# Editing a minibinder at the sheet edge of an ABM domain

The target is an ABM domain-containing protein from Alphaproteobacteria: MADLTNVAYFTAKPGRSGELGDELLQLVTPSRNEEGCLRYEIHQSNDVPDVWMVLEDWRHASDFKLHMNTPYVQAFMAKVPDLCVEDVEICGYQQRSPQV

The starting design is a 73-residue minibinder: ENVVLYKEYEEGDYYIDLYSSQDGDKKIYFASVQKKNEPVTRIYLANFEEENGEFKFLLNTPEEIKKAILSVV

The predicted pose of the binder on its target:
Amino acid sequence: MADLTNVAYFTAKPGRSGELGDELLQLVTPSRNEEGCLRYEIHQSNDVPDVWMVLEDWRHASDFKLHMNTPYVQAFMAKVPDLCVEDVEICGYQQRSPQV
Amino acid sequence: ENVVLYKEYEEGDYYIDLYSSQDGDKKIYFASVQKKNEPVTRIYLANFEEENGEFKFLLNTPEEIKKAILSVV
Repeated sequence: MADLTNVAYFTAKPGRSGELGDELLQLVTPSRNEEGCLRYEIHQSNDVPDVWMVLEDWRHASDFKLHMNTPYVQAFMAKVPDLCVEDVEICGYQQRSPQV
Repeated sequence: ENVVLYKEYEEGDYYIDLYSSQDGDKKIYFASVQKKNEPVTRIYLANFEEENGEFKFLLNTPEEIKKAILSVV
């Protein structure tokens, strides 16, 4: 069971959505290999294709902090000013439904 | 490969994590800013640069977030 669920939205600059998606997708395998990562999913908005959503489940909040310290996340974050129209905001959630 | 430096700060109601590296005459920063809340509510991520003592935020970072970051740099 995850102690922290994160949702983050990324809005690509015009013409950069495909590149943003490719960069986000490169994070999936290394993130899922992190011991504390219970879910790591990349979604593209049907209504606004420039918008991408990342859904993450972490065993503990400290595992998300470790994730942020990895070189692949840092390398991705360095590209955000070039690929995205605004800063990234990550919203934290607590799962209230029972584990299936 | 540039070395990435990492430092944690507490400032007012925020935890601030800074990542920085040197790129020529510029210092390149990425900051993670979150309110001191349990459970975690919201984390702001900002990219900024420093050159010759001048700081430049690369996107439209909220003023409250800029103020918090600049208080620890």

The site combines an exposed target strand, running from Val88 to Gly92, with a neighboring helical face that includes Phe64, Lys65, Met68, Asn69, Met77 and Pro81. An acidic loop bearing Glu86 and Asp87 leads into the strand. The binder's fourth strand pairs with this edge through backbone hydrogen bonds, while its other strands face the helices.

All structures and outcomes here are computed predictions, and none comes from an assay. Each variant is compared with the template, the best design up to that point. Edited positions always belong to the binder.

## Leu59→Ser

Leu59, in a binder loop, lies against the target's Pro81, Glu86 and Asp87. Serine here is predicted to bind worse. It still touches the two acidic residues but no longer reaches Pro81, so the loss of nonpolar cover over that ring is a likely cause.

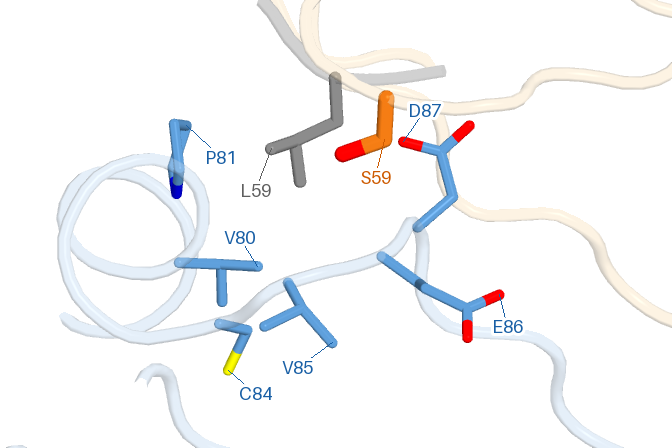
Leu59→Ser near the target's Pro81, Glu86 and Asp87, with the old side chain gray, the new one orange and target residues blue. Only one of the repeated predictions is pictured each time, with dashes for its possible hydrogen bonds; the discussion ignores those that don't recur across predictions.

## Val40→Gln

Val40, in the loop before the fourth strand, only grazes the target's Leu4, Ala61 and Gly92. The edit is favored by the calculation, and this variant becomes the template. Glutamine settles against Leu4 and Ala61, probably because its longer side chain spans a gap that valine leaves open.

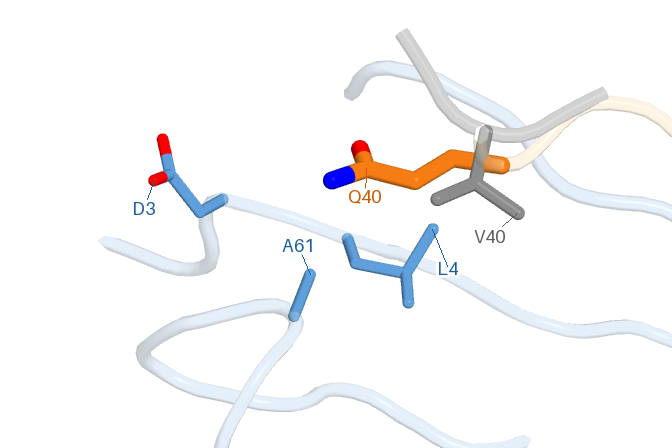
Val40→Gln beside the target's Asp3, Leu4 and Ala61.

## Thr41→Asp

The neighboring loop residue, Thr41, makes a backbone hydrogen bond with the target's Gly92. The swap is predicted to be harmless but brings no gain, so the template stays. Aspartate keeps the same bond, as one would expect of a main-chain contact.

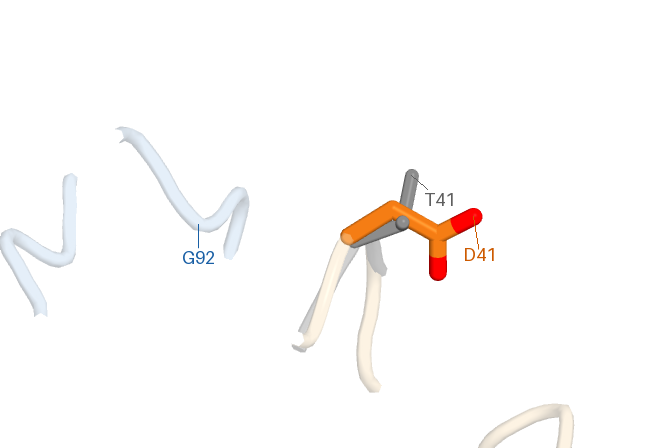
Thr41→Asp beside the target's Gly92.

## Asn47→Phe

On the fourth strand, Asn47 hydrogen-bonds to the backbone of the target's Met77 and touches Pro81. The variant ranks about level with the template and is not kept. The ring nestles among Met77, Val80, Pro81 and Val88, but the bond to Met77 goes, as does binder Tyr19's hold on target Asn69. The gains and losses may simply cancel.

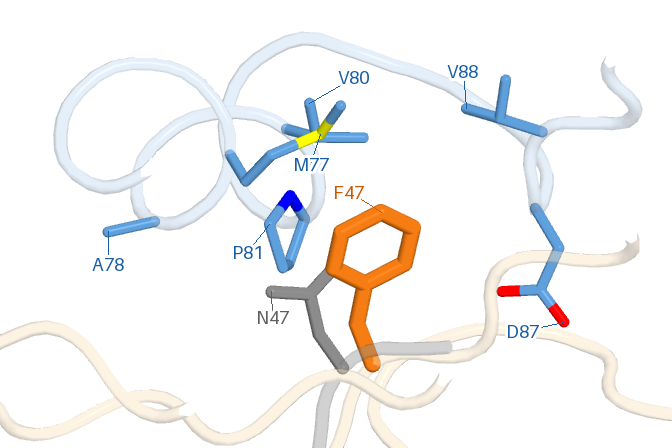
Asn47→Phe among the target's Met77, Val80, Pro81 and Val88.

## Leu59→Glu

Leu59, still resting on the target's Pro81, Glu86 and Asp87, now becomes glutamate. This is computed to be strongly unfavorable. The new residue finds no stable partner, plausibly because the acidic loop repels it, and the leucine's packing is lost as well.

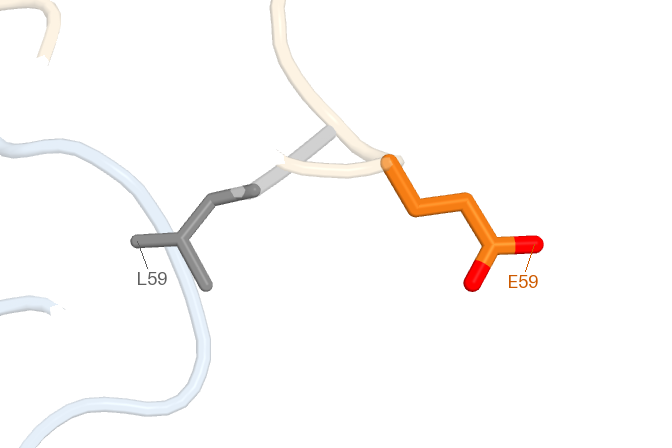
Leu59→Glu, with the old binder overlaid on the new pose and no target residue near enough to draw.

## Asp17→His, Asn47→Ser and Pro62→Ser

Asp17, on the second strand, forms a salt bridge with the target's Lys65. Asn47 bonds to the Met77 backbone, and loop residue Pro62 brushes Asp87. Together the edits are predicted to bind much worse. His17 hardly meets Lys65, Ser47 keeps only Pro81, and Ser62 has no lasting contact. Binder Tyr19 also lets go of Asn69. The lost polar contacts may be responsible, but no single edit can be blamed.

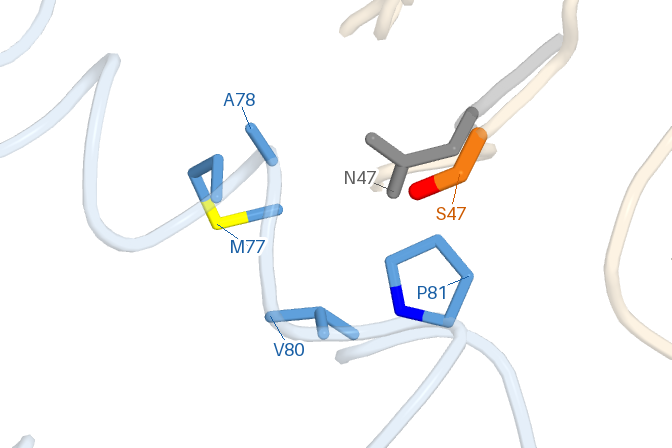
Asn47→Ser near the target's Met77, Ala78, Val80 and Pro81.

## Tyr6→Phe, Ile43→Arg, Asn47→Arg and Leu59→Lys

In the template, Tyr6 on the first strand touches the target's Lys65 and Asn69, and Ile43 sits against Phe64 while pairing with Ile90. Asn47 and Leu59 both meet Pro81. The combination is heavily disfavored by the calculation. No reliable pose emerges, so there are no new contacts to read. Three positive charges placed against largely nonpolar surface are a reasonable suspicion.

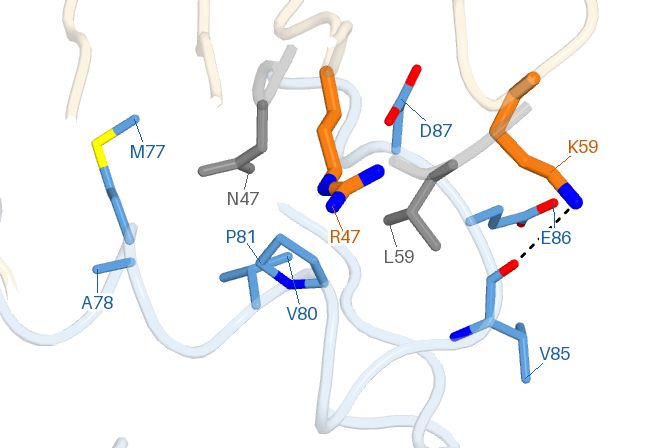
Asn47→Arg and Leu59→Lys, with the target's Met77, Pro81, Glu86 and Asp87.

## Ala46→Glu

Ala46, on the fourth strand, makes only glancing contact with the target's Asp87. With glutamate, the design ranks far lower. The new carboxylate is pressed close to that of Asp87, and repulsion between them is the simplest explanation.

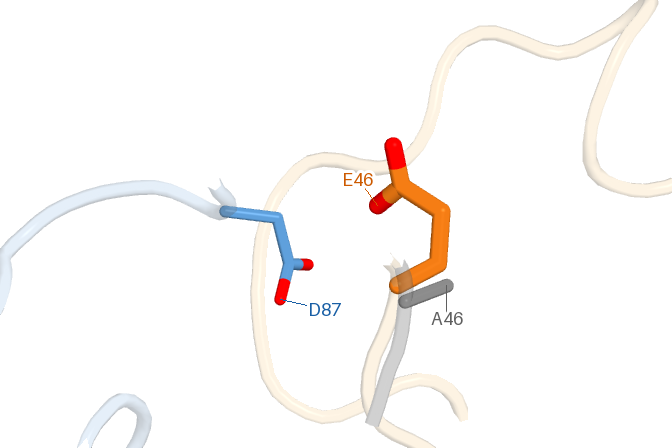
Ala46→Glu beside the target's Asp87.

## Ile28→Arg, Phe30→Tyr, Leu45→Ile and Leu59→Tyr

On the third strand, Ile28 has no regular partner, while Phe30 touches the target's Met68, Gln74 and Met77. Leu45, on the fourth, meets Met68, Met77, Val88 and Ile90, and Leu59 covers Pro81 and the acidic loop. This set is predicted to bind better, and all four edits enter the template.

Arg28 forms a salt bridge with Asp82. Tyr59 lies along Val85, Glu86 and Asp87 and hydrogen-bonds to the backbone of Pro81 and Cys84. Tyr30 and Ile45 both keep Met77 but give up Met68. The new polar contacts may outweigh the reduced packing, though the credit belongs to the group.

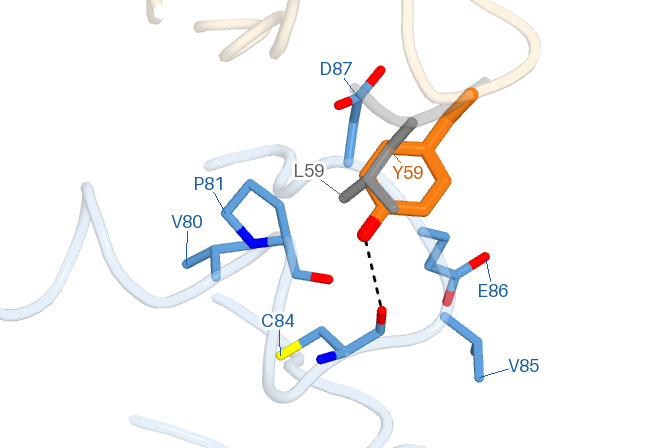
Leu59→Tyr along the target's Pro81, Cys84, Val85, Glu86 and Asp87.

## Leu5→Met, Tyr30→Arg, Gln40→Met and Tyr59→Leu

Leu5, on the first strand, skims the target's Asn69 and Gln74, and Tyr30 rests on Met77. Gln40 touches Leu4 and bonds to Gln94 and the Asp3 backbone, while Tyr59 bonds to the Pro81 and Cys84 backbone. The calculation finds little difference, and the template stands. Met5 makes no steady contact, Arg30 keeps Met77, Met40 meets Leu4 and Phe64, and Leu59 covers Pro81 and the loop. The hydrogen bonds of Gln40 and Tyr59 therefore seem dispensable when packing takes their place.

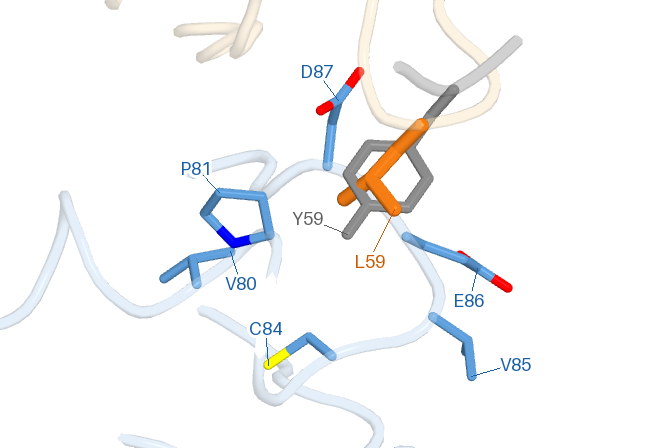
Tyr59→Leu near the target's Pro81, Val85, Glu86 and Asp87.

## Arg42→Lys

Arg42, on the fourth strand, pairs with the target's Glu89 and touches Cys91. Lysine is computed to be neutral and is not adopted. It preserves both contacts, suggesting that either long cation will serve.

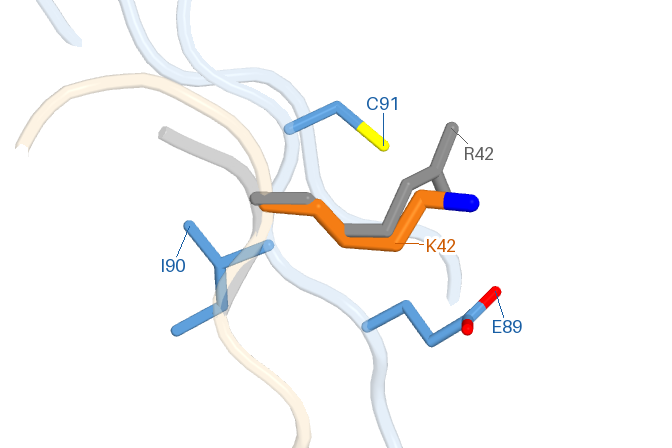
Arg42→Lys beside the target's Glu89, Ile90 and Cys91.

## Glu8→Met

Glu8, on the first strand, makes a salt bridge with the target's Lys65. The variant ranks about the same, leaving the template unchanged. Methionine scarcely reaches the lysine, but the bridge may be redundant, since binder Asp17 also pairs with Lys65 in the template.

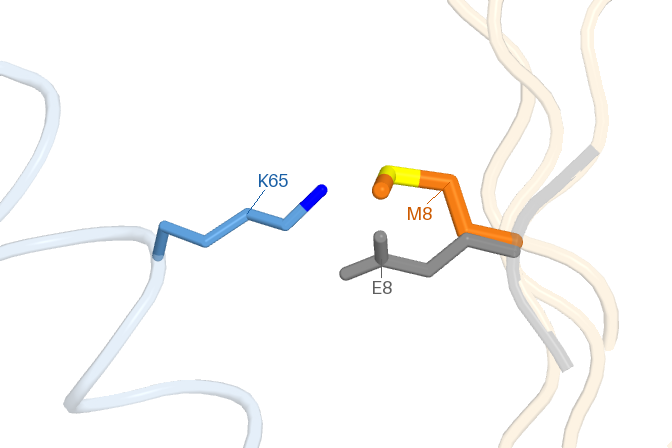
Glu8→Met near the target's Lys65.

## Leu58→Ile

Loop residue Leu58 leans on the target's Pro81. The edit is predicted to be harmless, with no advantage that would carry it forward. Isoleucine makes the same contact, so the exact branching appears unimportant.

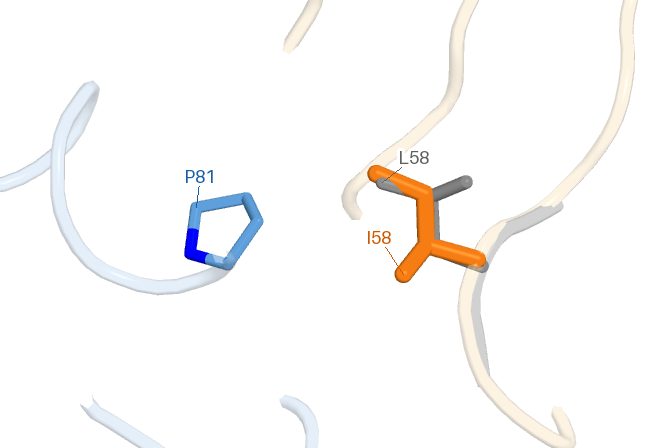
Leu58→Ile against the target's Pro81.

## Gln40→Ser, Ala46→Ser and Tyr59→Pro

Gln40 reaches the target's Asp3, Leu4 and Gln94, Ala46 grazes Asp87, and Tyr59 spans Pro81 to Asp87. The trio is predicted to be harmful. Ser40 retains only Leu4, Ser46 behaves like alanine, and Pro59 disengages. Nearby, binder Leu58 slips off Pro81 and Thr61 loses its bond to Asp87. That pattern suggests proline reshapes the loop, although this variant does not isolate it.

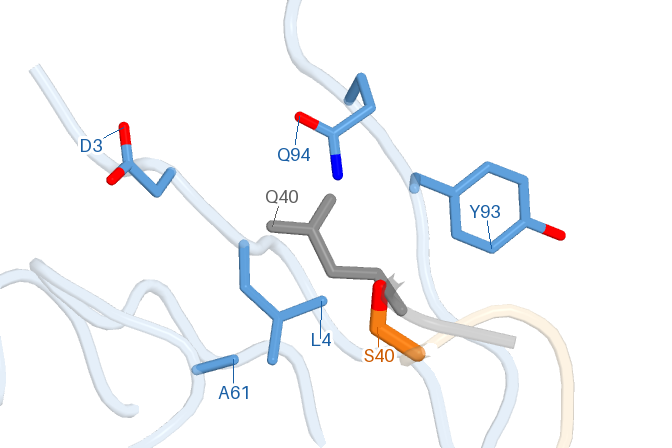
Gln40→Ser near the target's Asp3, Leu4, Ala61 and Gln94.

## Tyr30→Lys, Gln40→Arg, Leu58→Met and Tyr59→Phe

Tyr30 contacts the target's Met77, and Gln40 contacts Asp3, Leu4 and Gln94. Leu58 sits on Pro81, beside Tyr59 and its bonds to the target backbone. The variant ranks much lower. Lys30 keeps Met77 and Arg40 gains a salt bridge with Asp3, but Met58 nearly leaves Pro81, and Phe59 packs without hydrogen bonding. Binder Arg28 also parts from Asp82, and Thr61 from Asp87. Several losses around Pro81 may add up; the missing hydroxyl alone is a weak explanation, since leucine was tolerated at 59.

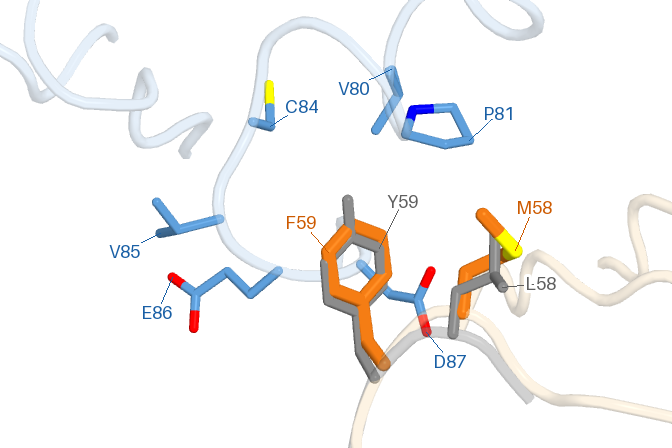
Tyr59→Phe and Leu58→Met around the target's Pro81, Cys84, Glu86 and Asp87.

## Tyr19→Asn, Arg42→Phe, Ile43→Thr and Tyr59→Met

Tyr19, on the second strand, bonds to the target's Asn69 and touches Gln74. Arg42 pairs with Glu89, Ile43 meets Phe64, and Tyr59 follows the acidic loop. These edits are predicted to be very harmful. Asn19 bonds to Gln74 instead, Phe42 forfeits the salt bridge, and Thr43 keeps its backbone bond but loses Phe64. Met59 still packs broadly, so the cost may lie mainly with the other three.

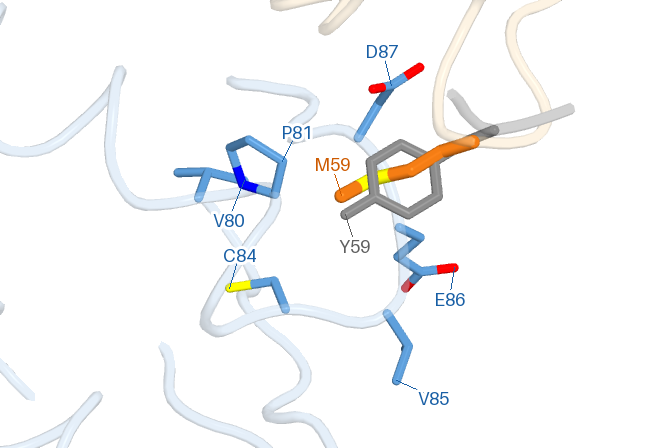
Tyr59→Met along the target's Val80, Pro81, Val85, Glu86 and Asp87.

## Glu8→Asp, Asp17→Pro and Tyr19→Thr

Glu8 and Asp17 both pair with the target's Lys65, and Tyr19 reaches Asn69 and Gln74. The calculation disfavors this variant. Both salt bridges disappear, and Thr19 only brushes Gln74. Losing the Glu8 bridge alone was tolerated, but here Lys65 is left without either partner. Proline may also disturb the binder's strand.

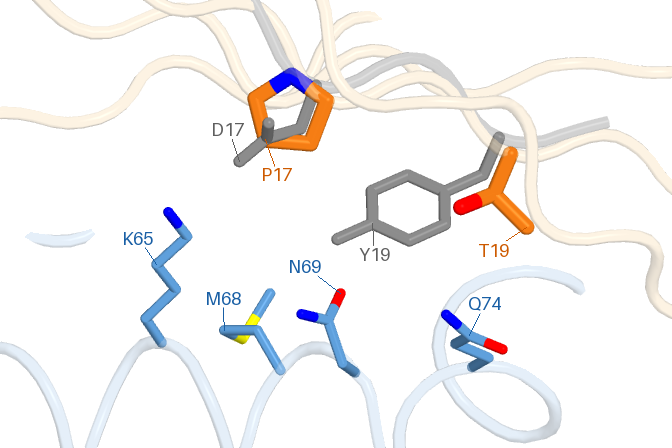
Tyr19→Thr and Asp17→Pro facing the target's Lys65, Met68, Asn69 and Gln74.

## Thr41→Asp, Asn47→Phe and Glu51→Val

In the current template, Thr41 only skims the target's Ile90 and Gly92. Asn47 touches Pro81 and bonds to Asp87, while Glu51, farther along the fourth strand, has no stable partner. The combination is computed to be favorable and becomes the template.

Asp41 restores the backbone bond with Gly92. Phe47 fills the patch formed by Met77, Val80, Pro81 and Val88 while keeping a backbone bond to Asp87, and Val51 stays clear of the target. The first two edits were each neutral earlier. They may suit this template because it had already lost the bonds to Gly92 and Met77, leaving more to gain at 41 and less to sacrifice at 47. An indirect contribution from Val51 is also possible.

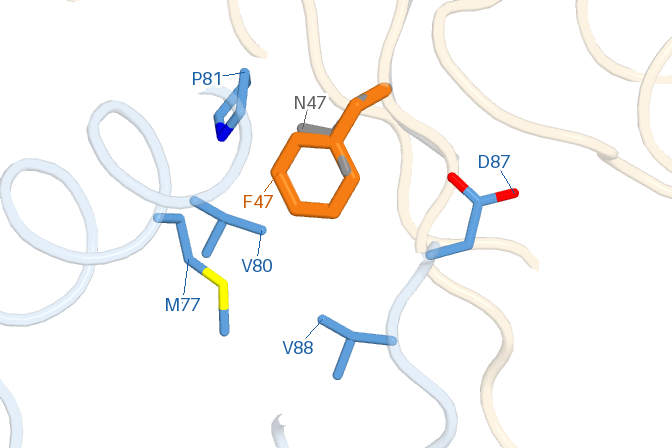
Asn47→Phe among the target's Met77, Val80, Pro81, Asp87 and Val88.

## Leu5→Lys, Gln40→Val and Tyr44→Thr

Leu5 now makes no consistent contact, and Gln40 rests on the target's Leu4. Tyr44, on the fourth strand, lies across Asp87 and Glu89 and bonds to Asp87. The variant is predicted to bind worse and is dropped. Lys5 remains unengaged, Val40 barely reaches Leu4, and Thr44 bonds to Glu89 but loses Asp87. The result agrees with the earlier preference for glutamine over valine at 40, though the smaller residue at 44 may share the cost.

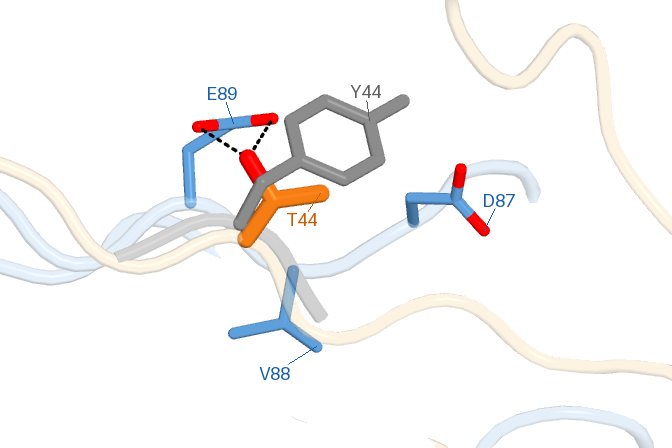
Tyr44→Thr beside the target's Asp87, Val88 and Glu89.

## The resulting design

The best design overall carries Ile28→Arg, Phe30→Tyr, Val40→Gln, Thr41→Asp, Leu45→Ile, Asn47→Phe, Glu51→Val and Leu59→Tyr. It ranks far higher than the start, and its interface is predicted with confidence.

Its sequence is: ENVVLYKEYEEGDYYIDLYSSQDGDKKRYYASVQKKNEPQDRIYIAFFEEVNGEFKFLYNTPEEIKKAILSVV

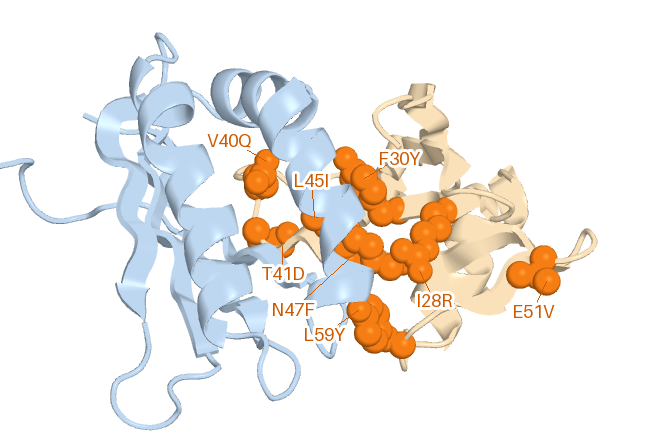
The final complex, with the target pale blue, the binder pale orange and side chains that differ from the start as orange spheres.

## What this target wants from a binder

The predictions favor a strand paired along the target's sheet edge, with binder positions 41, 43, 45 and 47 making backbone bonds to Gly92, Ile90, Val88 and Asp87. Toward the helices, that strand does best with nonpolar side chains: isoleucine at 43 against Phe64, isoleucine or leucine at 45 against Met77, and, in the right context, phenylalanine at 47 beside Val80 and Pro81. On its other face, the best design has tyrosine at 44 and a cation at 42 for Glu89.

In the flanking loops, the calculation prefers a side chain at 40 long enough to reach Leu4, leucine or isoleucine at 58, and a bulky, uncharged residue such as tyrosine or leucine at 59. Around the rim, the favored design offers an acidic partner to Lys65, Tyr19 to Asn69 and Arg28 to Asp82, although support for these comes from combined edits.

The clearest thing to avoid is negative charge at 46 or 59, beside the target's acidic loop. The predictions also argue against serine at 59 and, less directly, against proline there or cations crowded onto the nonpolar face.